Q: A proline sits in a surface loop of the target, a bacterial YbhB/YbcL family Raf kinase inhibitor-like protein. How does this 67-residue minibinder meet it?

Target: MKEEVMKVTSSAIKNGAFEDKYGKRGKQFSPNGMPTYSIPFDISEVPVGTKSFAVVLEDKDAITASGFVWIHWLIANLERTSVQENESLTATDYVQGANSWASVLGKFDIAEASFYGGMAPPNSLHRYELIVYALDCKLDLSAGFRFNDLHFAMQGHILDQAVIMGTYDV

Starting binder: NIPELEALLARFQAKKADTLARLGNGLEVPTKSDLFASLELEEKRENTRFYYDSLIANTRLAIRRAQ

The predicted pose of the binder on its target:
């Protein structure tokens, strides 16, 4: 019996670091300063029975600046294994949740932050994790969902997960 | 629901217009010393259009799917 070990890769990561264009040193921003040029990634070694993927991009090092983990991207109901760069604002075939710009510190309206928000560490180099979950079903989530909604909706449905990490400097 | 989505659509259309008005038209002829500032302004205007047009398109799709 062969057990599948799902893998995720991203061409946005070079030598362990995310390239500048995917964060605050890039060229594409919302009018209020959130970087919007989303990272690409590919999923492989997908478990049998997978019906959808969920994706979380998060920065645990943001605790040192904001007191909580900063959510940069939430995806539910992704049904393909390849995501191209700069898809977040225009994609129509998966559901996106609210990133941490829609927080008490970020103060964006939820509908304006229900997409990719790029790396923008304010105090030091931070480590960003892209986490992919293979799920045995699609989730009943609407645009603007929060990380806690995703977390609890996934319980009992996760077949495998994979993570990659990239740094982004101050 | 559909009325909330229609209100959101109108809000994004207004924010697009307001933001572009505050950035100017980007078609003013720059002085030679201001050429780089003019190009940067037009880049901000293009980013603003892309962002709000994307939000508008997503909201329209949500309305269509709710009907």
């Amino acid at each position: 019996m062969k057990e599948e070990v799902m893998k995720v890769t991203s061409s946005a990561i070079k030598n362990g670091a995310f390239e500048d264009k995917y964060g605050k040193r890039g060229k594409q921003f919302s009018p209020n300063g959130m970087p919007t040029y989303s990272i690409p990634f590919d999923i492989s070694e997908v478990p049998v029975g997978t019906k959808s993927f969920a994706v979380v991009l998060e920065d645990k090092d943001a605790i040192t600046a904001s007191g909580f983990v900063w959510i940069h991207w939430l995806i539910a109901n992704l049904e393909r294994t390849s995501v191209q760069e700069n898809e977040s604002l225009t994609a129509t075939d998966y559901v996106q949740g609210a990133n941490s710009w829609a927080s008490v510190l970020g103060k964006f309206d939820i509908a304006e932050a229900s997409f990719y928000g790029g790396m923008a560490p304010p105090n030091s180099l931070h480590r960003y994790e892209l986490i992919v979950y293979a799920l045995d079903c699609k989730l009943d989530l609407s645009a603007g969902f929060r990380f806690n909604d995703l977390h609890f909706a996934m319980q009992g449905h996760i077949l495998d997960q994979a993570v990659i990490m990239g740094t982004y400097d101050v | 629901n559909i009325p909330e989505l229609e209100a959101l659509l109108a809000r994004f259309q207004a924010k697009k217009a307001d933001t572009l008005a505050r950035l100017g038209n980007g078609l003013e002829v720059p002085t030679k010393s201001d050429l780089f500032a003019s190009l940067e302004l037009e880049e901000k205007r293009e980013n603003t259009r892309f962002y709000y047009d994307s939000l508008i398109a997503n909201t329209r799709l949500a309305i269509r799917r709710a009907q």

A: The binder surrounds that proline, target Pro31, with Thr19, Thr48, Tyr51 and Tyr52. Its third helix also runs along the target loop from Leu89 to Thr92, while its first helix meets target Asp109, Ala111 and Glu112. All structures and binding effects described here are computed predictions, not laboratory measurements.

Q: The starting design is the running best for now. What happens with binder Asn47 to Val and Tyr52 to Arg?

A: Asn47 hydrogen-bonds to the backbone of target Lys27 and touches Gln28, while Tyr52 rests on target Pro31. The modelled interaction gets much weaker, and the variant is dropped. No reliable pose emerges, but valine's side chain cannot hydrogen-bond, and arginine may cover proline less well than an aromatic ring.

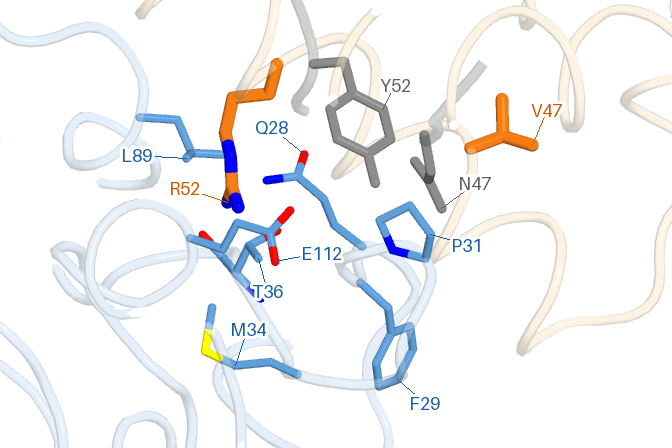
Binder Asn47 to Val and Tyr52 to Arg are overlaid on the earlier pose near target Gln28 and Pro31, with old side chains gray, new ones orange and target residues blue. These views use one predicted model apiece and draw its polar contacts as dashes; a bond that most other predictions lack is treated as absent in the text.

Q: What about binder Glu28 to Lys with Asn58 to Gln?

A: Glu28 has no steady target contact, and Asn58 hydrogen-bonds to the backbone of target Leu89. The modelled interface improves, making this the running best. Gln58 bonds to the backbone of target Ala91 as well as Leu89 and lies against Phe115, while binder Leu55 gains contact with target Glu112. Lys28 remains unengaged, so the longer amide's reach is the likelier cause, though neither replacement is isolated.

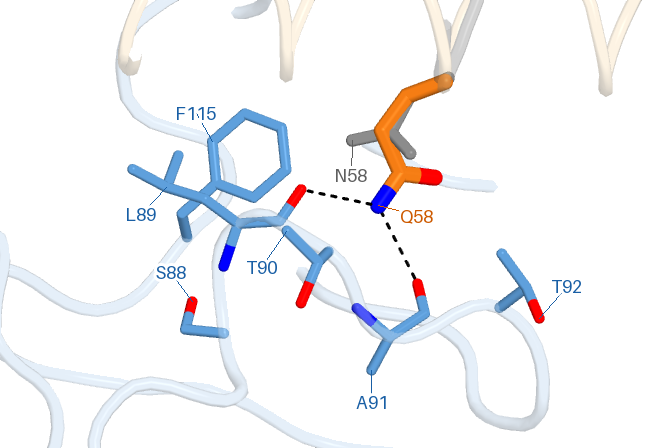
Binder Asn58 to Gln is shown beside target Leu89, Ala91 and Phe115.

Q: And binder Tyr52 to Phe with Gln58 to Met?

A: Tyr52 touches target Pro31, and Gln58 makes the backbone bonds just described. This pair is computed to be unfavorable and is set aside. Phe52 still touches the proline, but Met58 merely rests on target Ala91, suggesting that the lost hydrogen bonds matter.

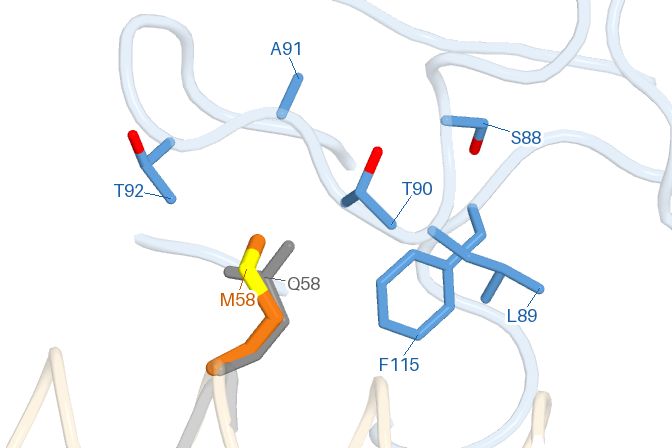
Binder Gln58 to Met appears with target Leu89, Ala91 and Phe115.

Q: How do binder Phe12 to Lys and Lys15 to His fare?

A: Phe12 lies against target Ala111 and Glu112, and Lys15 forms a salt bridge with that glutamate. The modelled interface deteriorates sharply, so neither is kept. The binder cannot be placed with confidence; plausibly it misses both the ring's packing and a dependable positive charge at position 15.

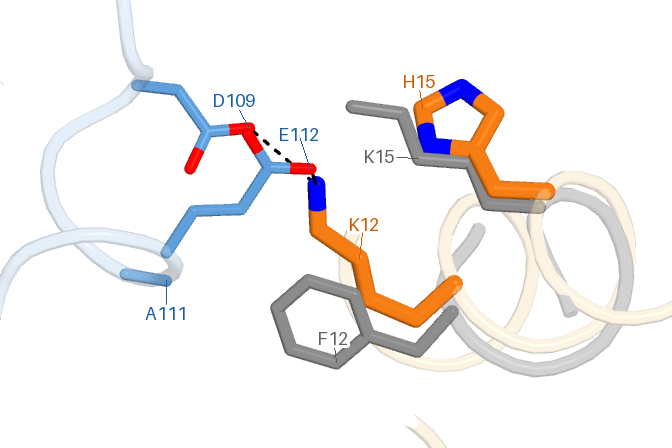
Binder Phe12 to Lys and Lys15 to His are drawn near target Asp109, Ala111 and Glu112.

Q: What follows from binder Thr48 to Gln and Ser54 to Gln?

A: Thr48 sits on target Pro31, and Ser54 on target Leu89. These replacements are expected to hurt greatly and are discarded. The glutamines keep those contacts, and Gln54 adds target Thr90, but binder Thr19, Asn47 and Leu55 lose their packing on target Pro31, Gln28 and Glu112, respectively. Longer side chains may wedge the surfaces apart.

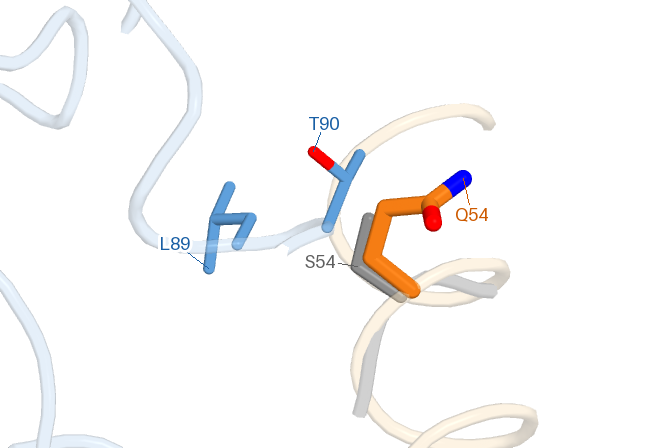
Binder Ser54 to Gln is shown with target Leu89 and Thr90.

Q: What if the binder takes Phe50 to Tyr and Tyr51 to Phe?

A: Phe50 covers target Gln28, Leu89 and Thr90. Tyr51 nestles among target Ser30, Pro31, Thr36 and Leu89 and bonds to the Glu112 backbone. The modelled interaction is essentially unchanged, and the running best stands. Tyr50 loses target Thr90 and Gln58 loses target Phe115, while Phe51 and Tyr52 now lean on target Glu112. Phe51 keeps the old ring's neighbours, so the ring probably matters more than its hydroxyl.

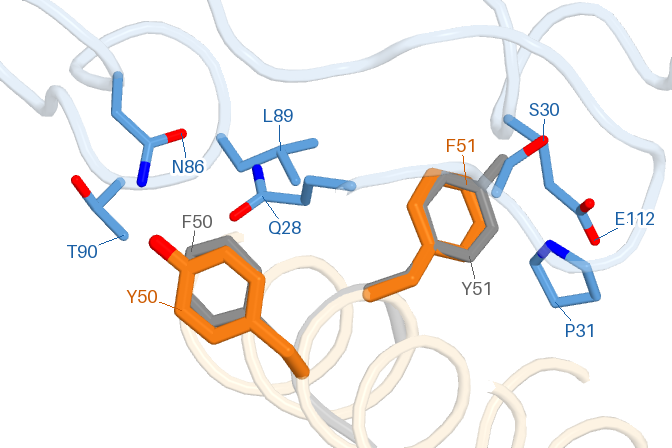
Binder Phe50 to Tyr and Tyr51 to Phe appear among target Gln28, Pro31, Leu89 and Glu112.

Q: How about binder Phe12 to Asn with Gln58 to Arg?

A: Phe12 covers target Ala111 and Glu112, while Gln58 engages target Leu89, Ala91 and Phe115. The variant is computed to be strongly unfavorable and goes no further. Arg58 adds a bond to the backbone of target Ser88, but Asn12 makes no lasting contact, and binder Arg65 loses its bond to target Thr92. Those losses probably outweigh the gain.

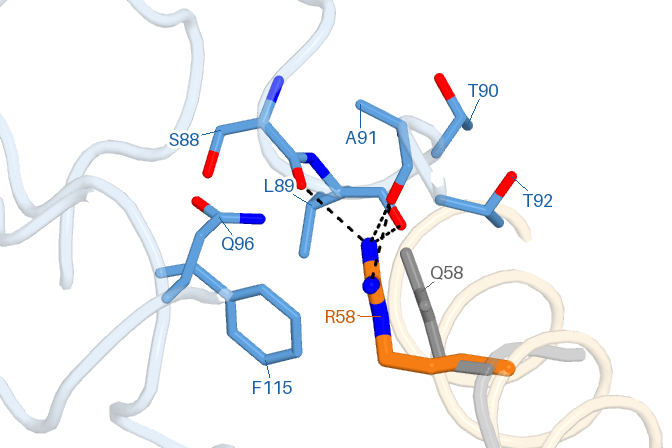
Binder Gln58 to Arg is drawn beside target Ser88, Leu89 and Ala91.

Q: And binder Leu8 to Ser with Lys15 to Gly?

A: Leu8 touches target Ala111, and Lys15 pairs with target Glu112. The modelled interaction gets weaker, so both originals stay. Neither new residue holds a target contact, and binder Thr48 leaves target Pro31. Lost packing and charge pairing are likely causes, and glycine may also loosen the helix.

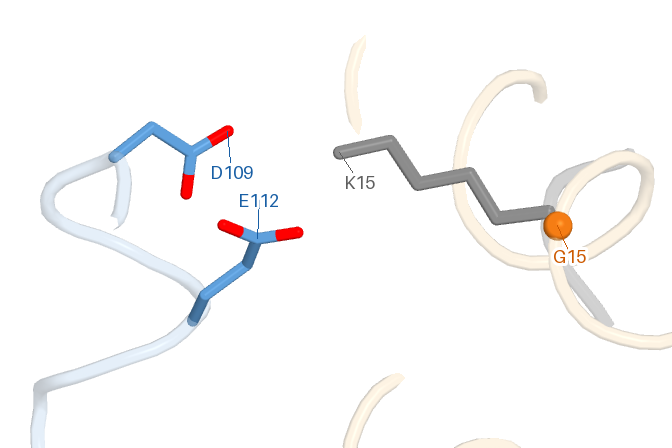
Binder Lys15 to Gly is shown near target Asp109 and Glu112.

Q: What do binder Ser54 to Val and Gln58 to Glu do?

A: Ser54 touches target Leu89, and Gln58 bonds to that loop's backbone. The modelled interface deteriorates severely, and the pair is rejected. There is no trustworthy pose to inspect. Glutamate has glutamine's length but normally cannot donate hydrogen bonds to backbone carbonyls, and branched valine may crowd position 54.

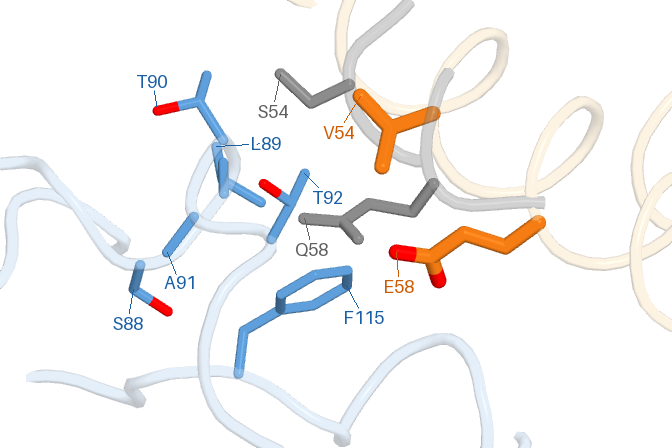
Binder Ser54 to Val and Gln58 to Glu appear with target Leu89, Thr90 and Ala91.

Q: What about binder Tyr51 to His and Ser54 to Met?

A: Tyr51 spans the target's Pro31 and Leu89 loops, with Ser54 also against Leu89. Together the replacements are expected to hurt badly, and neither carries forward. The pose is again uncertain. A smaller, more polar ring may fill position 51 poorly, while methionine may be too bulky at 54.

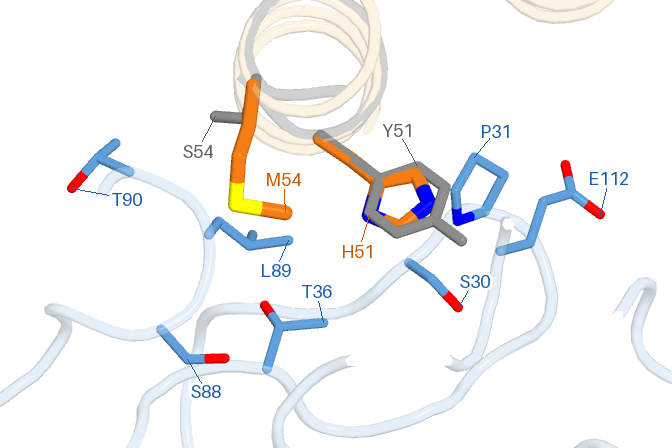
Binder Tyr51 to His and Ser54 to Met are overlaid on the earlier pose near target Pro31 and Leu89.

Q: How does binder Thr19 to Leu combine with Gln58 to Arg?

A: Thr19 touches target Pro31, and Gln58 bonds to target Leu89 and Ala91. The combination is computed to be unfavorable, leaving the running best in place. Leu19 keeps the proline contact, and Arg58 retains the backbone bonds while adding target Ser88 and packing against Leu89. The contacts do not explain the decline.

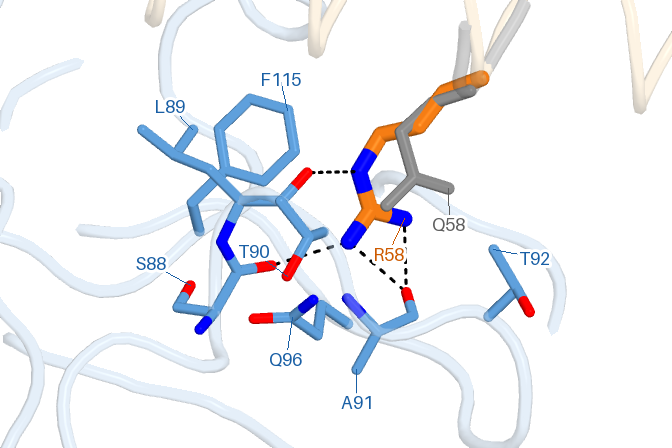
Binder Gln58 to Arg is shown with target Ser88, Leu89, Ala91 and Phe115.

Q: And binder Lys15 to Arg with Phe50 to Leu?

A: Lys15 pairs with target Glu112, and Phe50 lies across target Gln28, Leu89 and Thr90. Here the modelled interaction gets weaker, and the variant is dropped. Arg15 forms salt bridges with target Asp109 and Glu112, but Leu50 reaches only target Gln28. A broad aromatic ring probably spans these loops better.

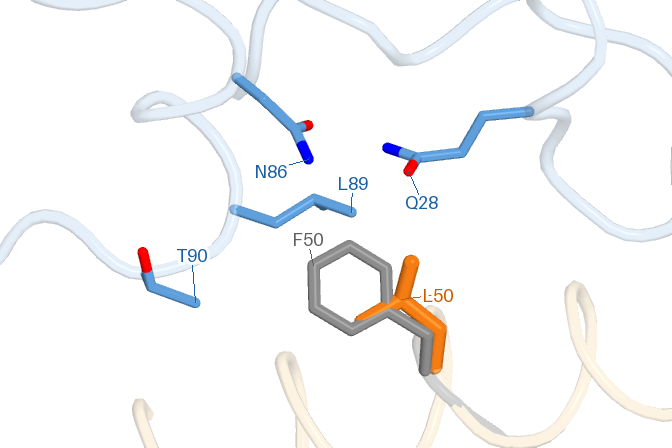
Binder Phe50 to Leu is drawn among target Gln28, Leu89 and Thr90.

Q: What happens with binder Asp18 to Glu and Leu35 to Gly?

A: Neither original residue touches the target steadily. The modelled interaction gets stronger, and this variant becomes the running best. Glu18 stays unengaged, and Gly35 only grazes target Lys24 and Phe29. Nearby, however, binder Thr31 now bonds to the backbone of target Pro31 and touches Asn32, and binder Lys32 bonds backbone to backbone with target Asn32. Removing the leucine may let this binder loop settle closer, although Glu18 could contribute.

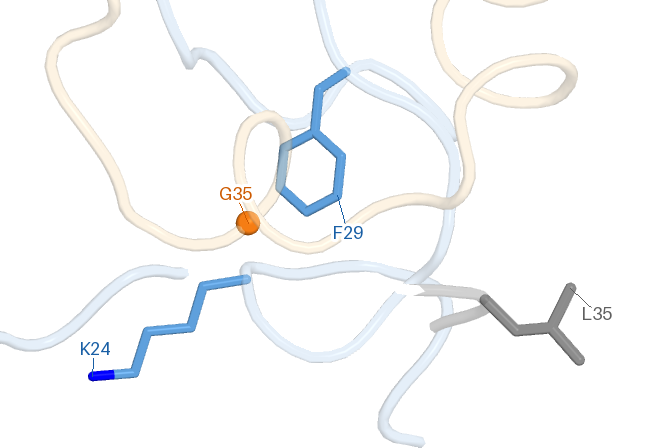
Binder Leu35 to Gly appears near target Lys24 and Phe29, with the old binder overlaid on the new pose.

Q: How about binder Lys32 to Thr and Leu55 to Gly?

A: Lys32 bonds to the backbones of target Asn32 and Gly106, while Leu55 rests on target Glu112 and Phe115. The modelled interface deteriorates greatly, so neither is adopted. Thr32 bonds to target Asn32 but not Gly106, and Gly55 has no steady contact, though binder Lys15 gains packing on target Glu112. Glycine likely leaves a gap and weakens the helix.

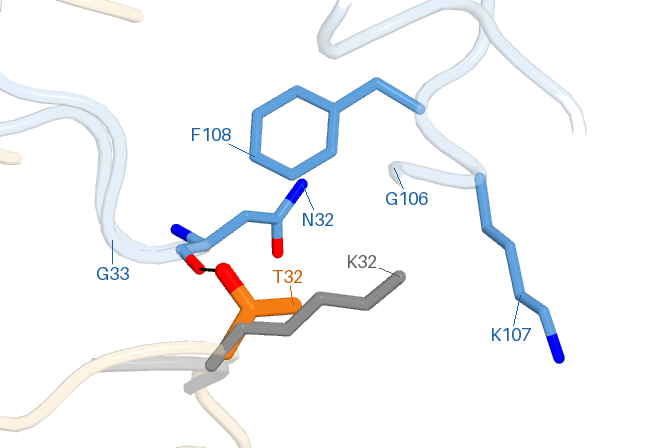
Binder Lys32 to Thr is shown beside target Asn32, Gly33 and Gly106.

Q: What comes of binder Lys32 to Gly with Gln58 to Arg?

A: Lys32 holds target Asn32 and Gly106, and Gln58 meets target Leu89, Ala91 and Phe115. The modelled interaction gets far weaker, and the running best stands. Arg58 keeps the backbone bonds but loses target Phe115. Gly32 disengages, and neighbouring binder Thr31 and Ser33 lose contacts too, perhaps because the loop becomes too flexible.

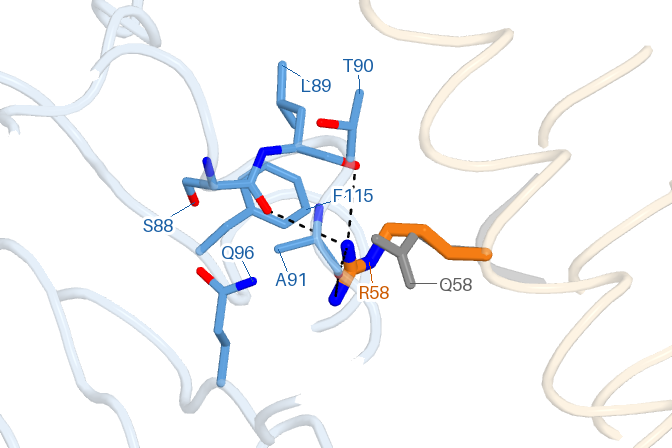
Binder Gln58 to Arg appears alongside target Leu89, Ala91 and Phe115.

Q: And binder Phe12 to Leu with Gly35 to Met?

A: Phe12 covers target Ala111 and Glu112, while Gly35 brushes target Lys24 and Phe29. This pair is expected to hurt considerably and is discarded. Leu12 only skims target Glu112, Met35 finds no steady partner, and binder Thr31 and Lys32 lose their hold on target Pro31 and Asn32. That fits a need for a ring at 12 and little bulk at 35, without separating the effects.

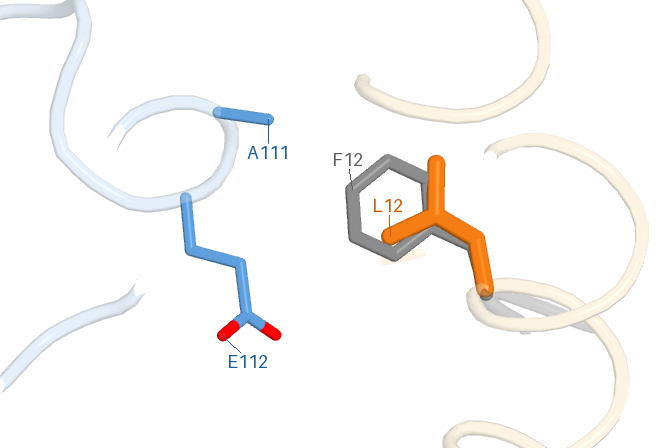
Binder Phe12 to Leu is drawn with target Ala111 and Glu112.

Q: What about binder Arg11 to Ser and Leu61 to Phe?

A: Arg11 forms a salt bridge with target Asp109, and Leu61 touches target Thr92. The computed effect is about neutral, so the running best is retained. Ser11 loses the bridge, Phe61 still touches target Thr92, and binder Arg65 loses its backbone bond there. These polar contacts may be dispensable, unless the larger ring compensates.

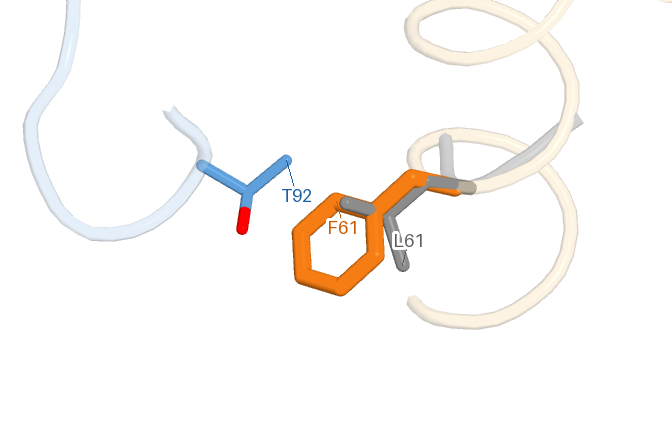
Binder Leu61 to Phe is shown next to target Thr92.

Q: How do binder Phe50 to Arg and Gln58 to Lys fare?

A: Phe50 spans target Gln28, Leu89 and Thr90, and Gln58 bonds to target Leu89 and Ala91. The variant is computed to be highly unfavorable and is not kept. Arg50 bonds to target Gln28 but loses Thr90, and Lys58 keeps only the bond to target Ala91. Binder Tyr51 gains target Phe115, yet binder Thr31 and Lys32 lose contacts with target Pro31 and Asn32. The long, charged side chains may shift how the binder sits.

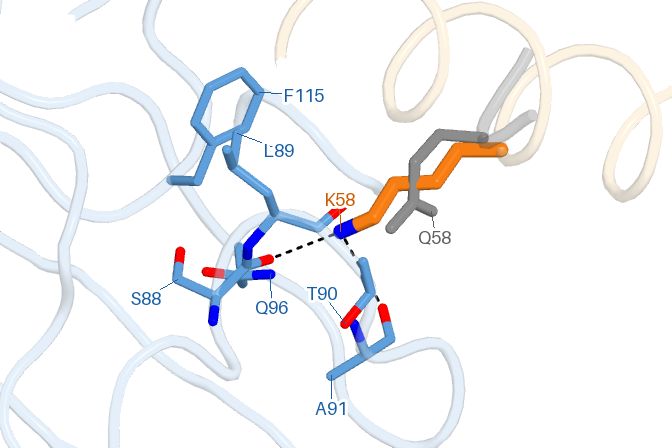
Binder Gln58 to Lys appears with target Leu89, Thr90 and Ala91.

Q: Which design is best overall?

A: The binder carrying Asp18 to Glu, Glu28 to Lys, Leu35 to Gly and Asn58 to Gln. Its modelled interaction is far stronger than the starting design's, and its interface is predicted with confidence.

Its sequence is: NIPELEALLARFQAKKAETLARLGNGLKVPTKSDGFASLELEEKRENTRFYYDSLIAQTRLAIRRAQ

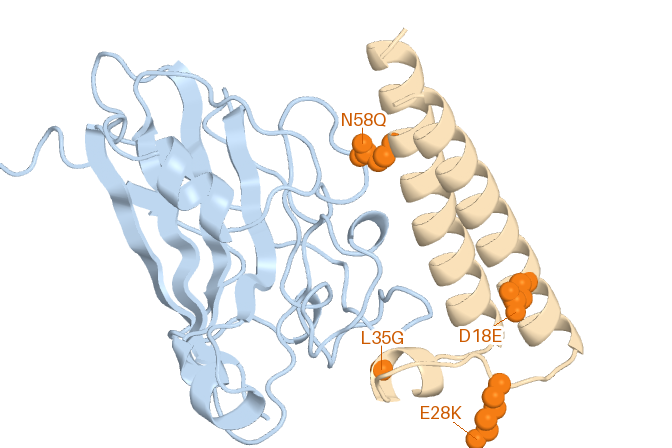
The whole complex shows the target in pale blue and the binder in pale orange, with side chains that differ from the start as orange spheres.

Q: What does this target want from a binder?

A: Since the replacements come in pairs, preferences at single positions are inferences. The predictions favor aromatic rings at binder position 12, against target Ala111 and Glu112, and at 50 and 51, between the target's Pro31 and Leu89 loops, where phenylalanine and tyrosine can trade places. They also favor keeping binder Thr48 and Tyr52 on the proline, Leu55 on target Phe115, and a positive charge at 15 facing target Glu112.

Exposed target backbone calls for hydrogen-bond partners. The predictions favor glutamine at binder position 58, asparagine at 47, and the Thr31 and Lys32 loop lying against target Asn32, with glycine at 35 apparently making room. They argue against enlarging binder Ser54, putting charged residues or methionine at 58, and using glycine at 15, 32 or 55, where side chains reach the target.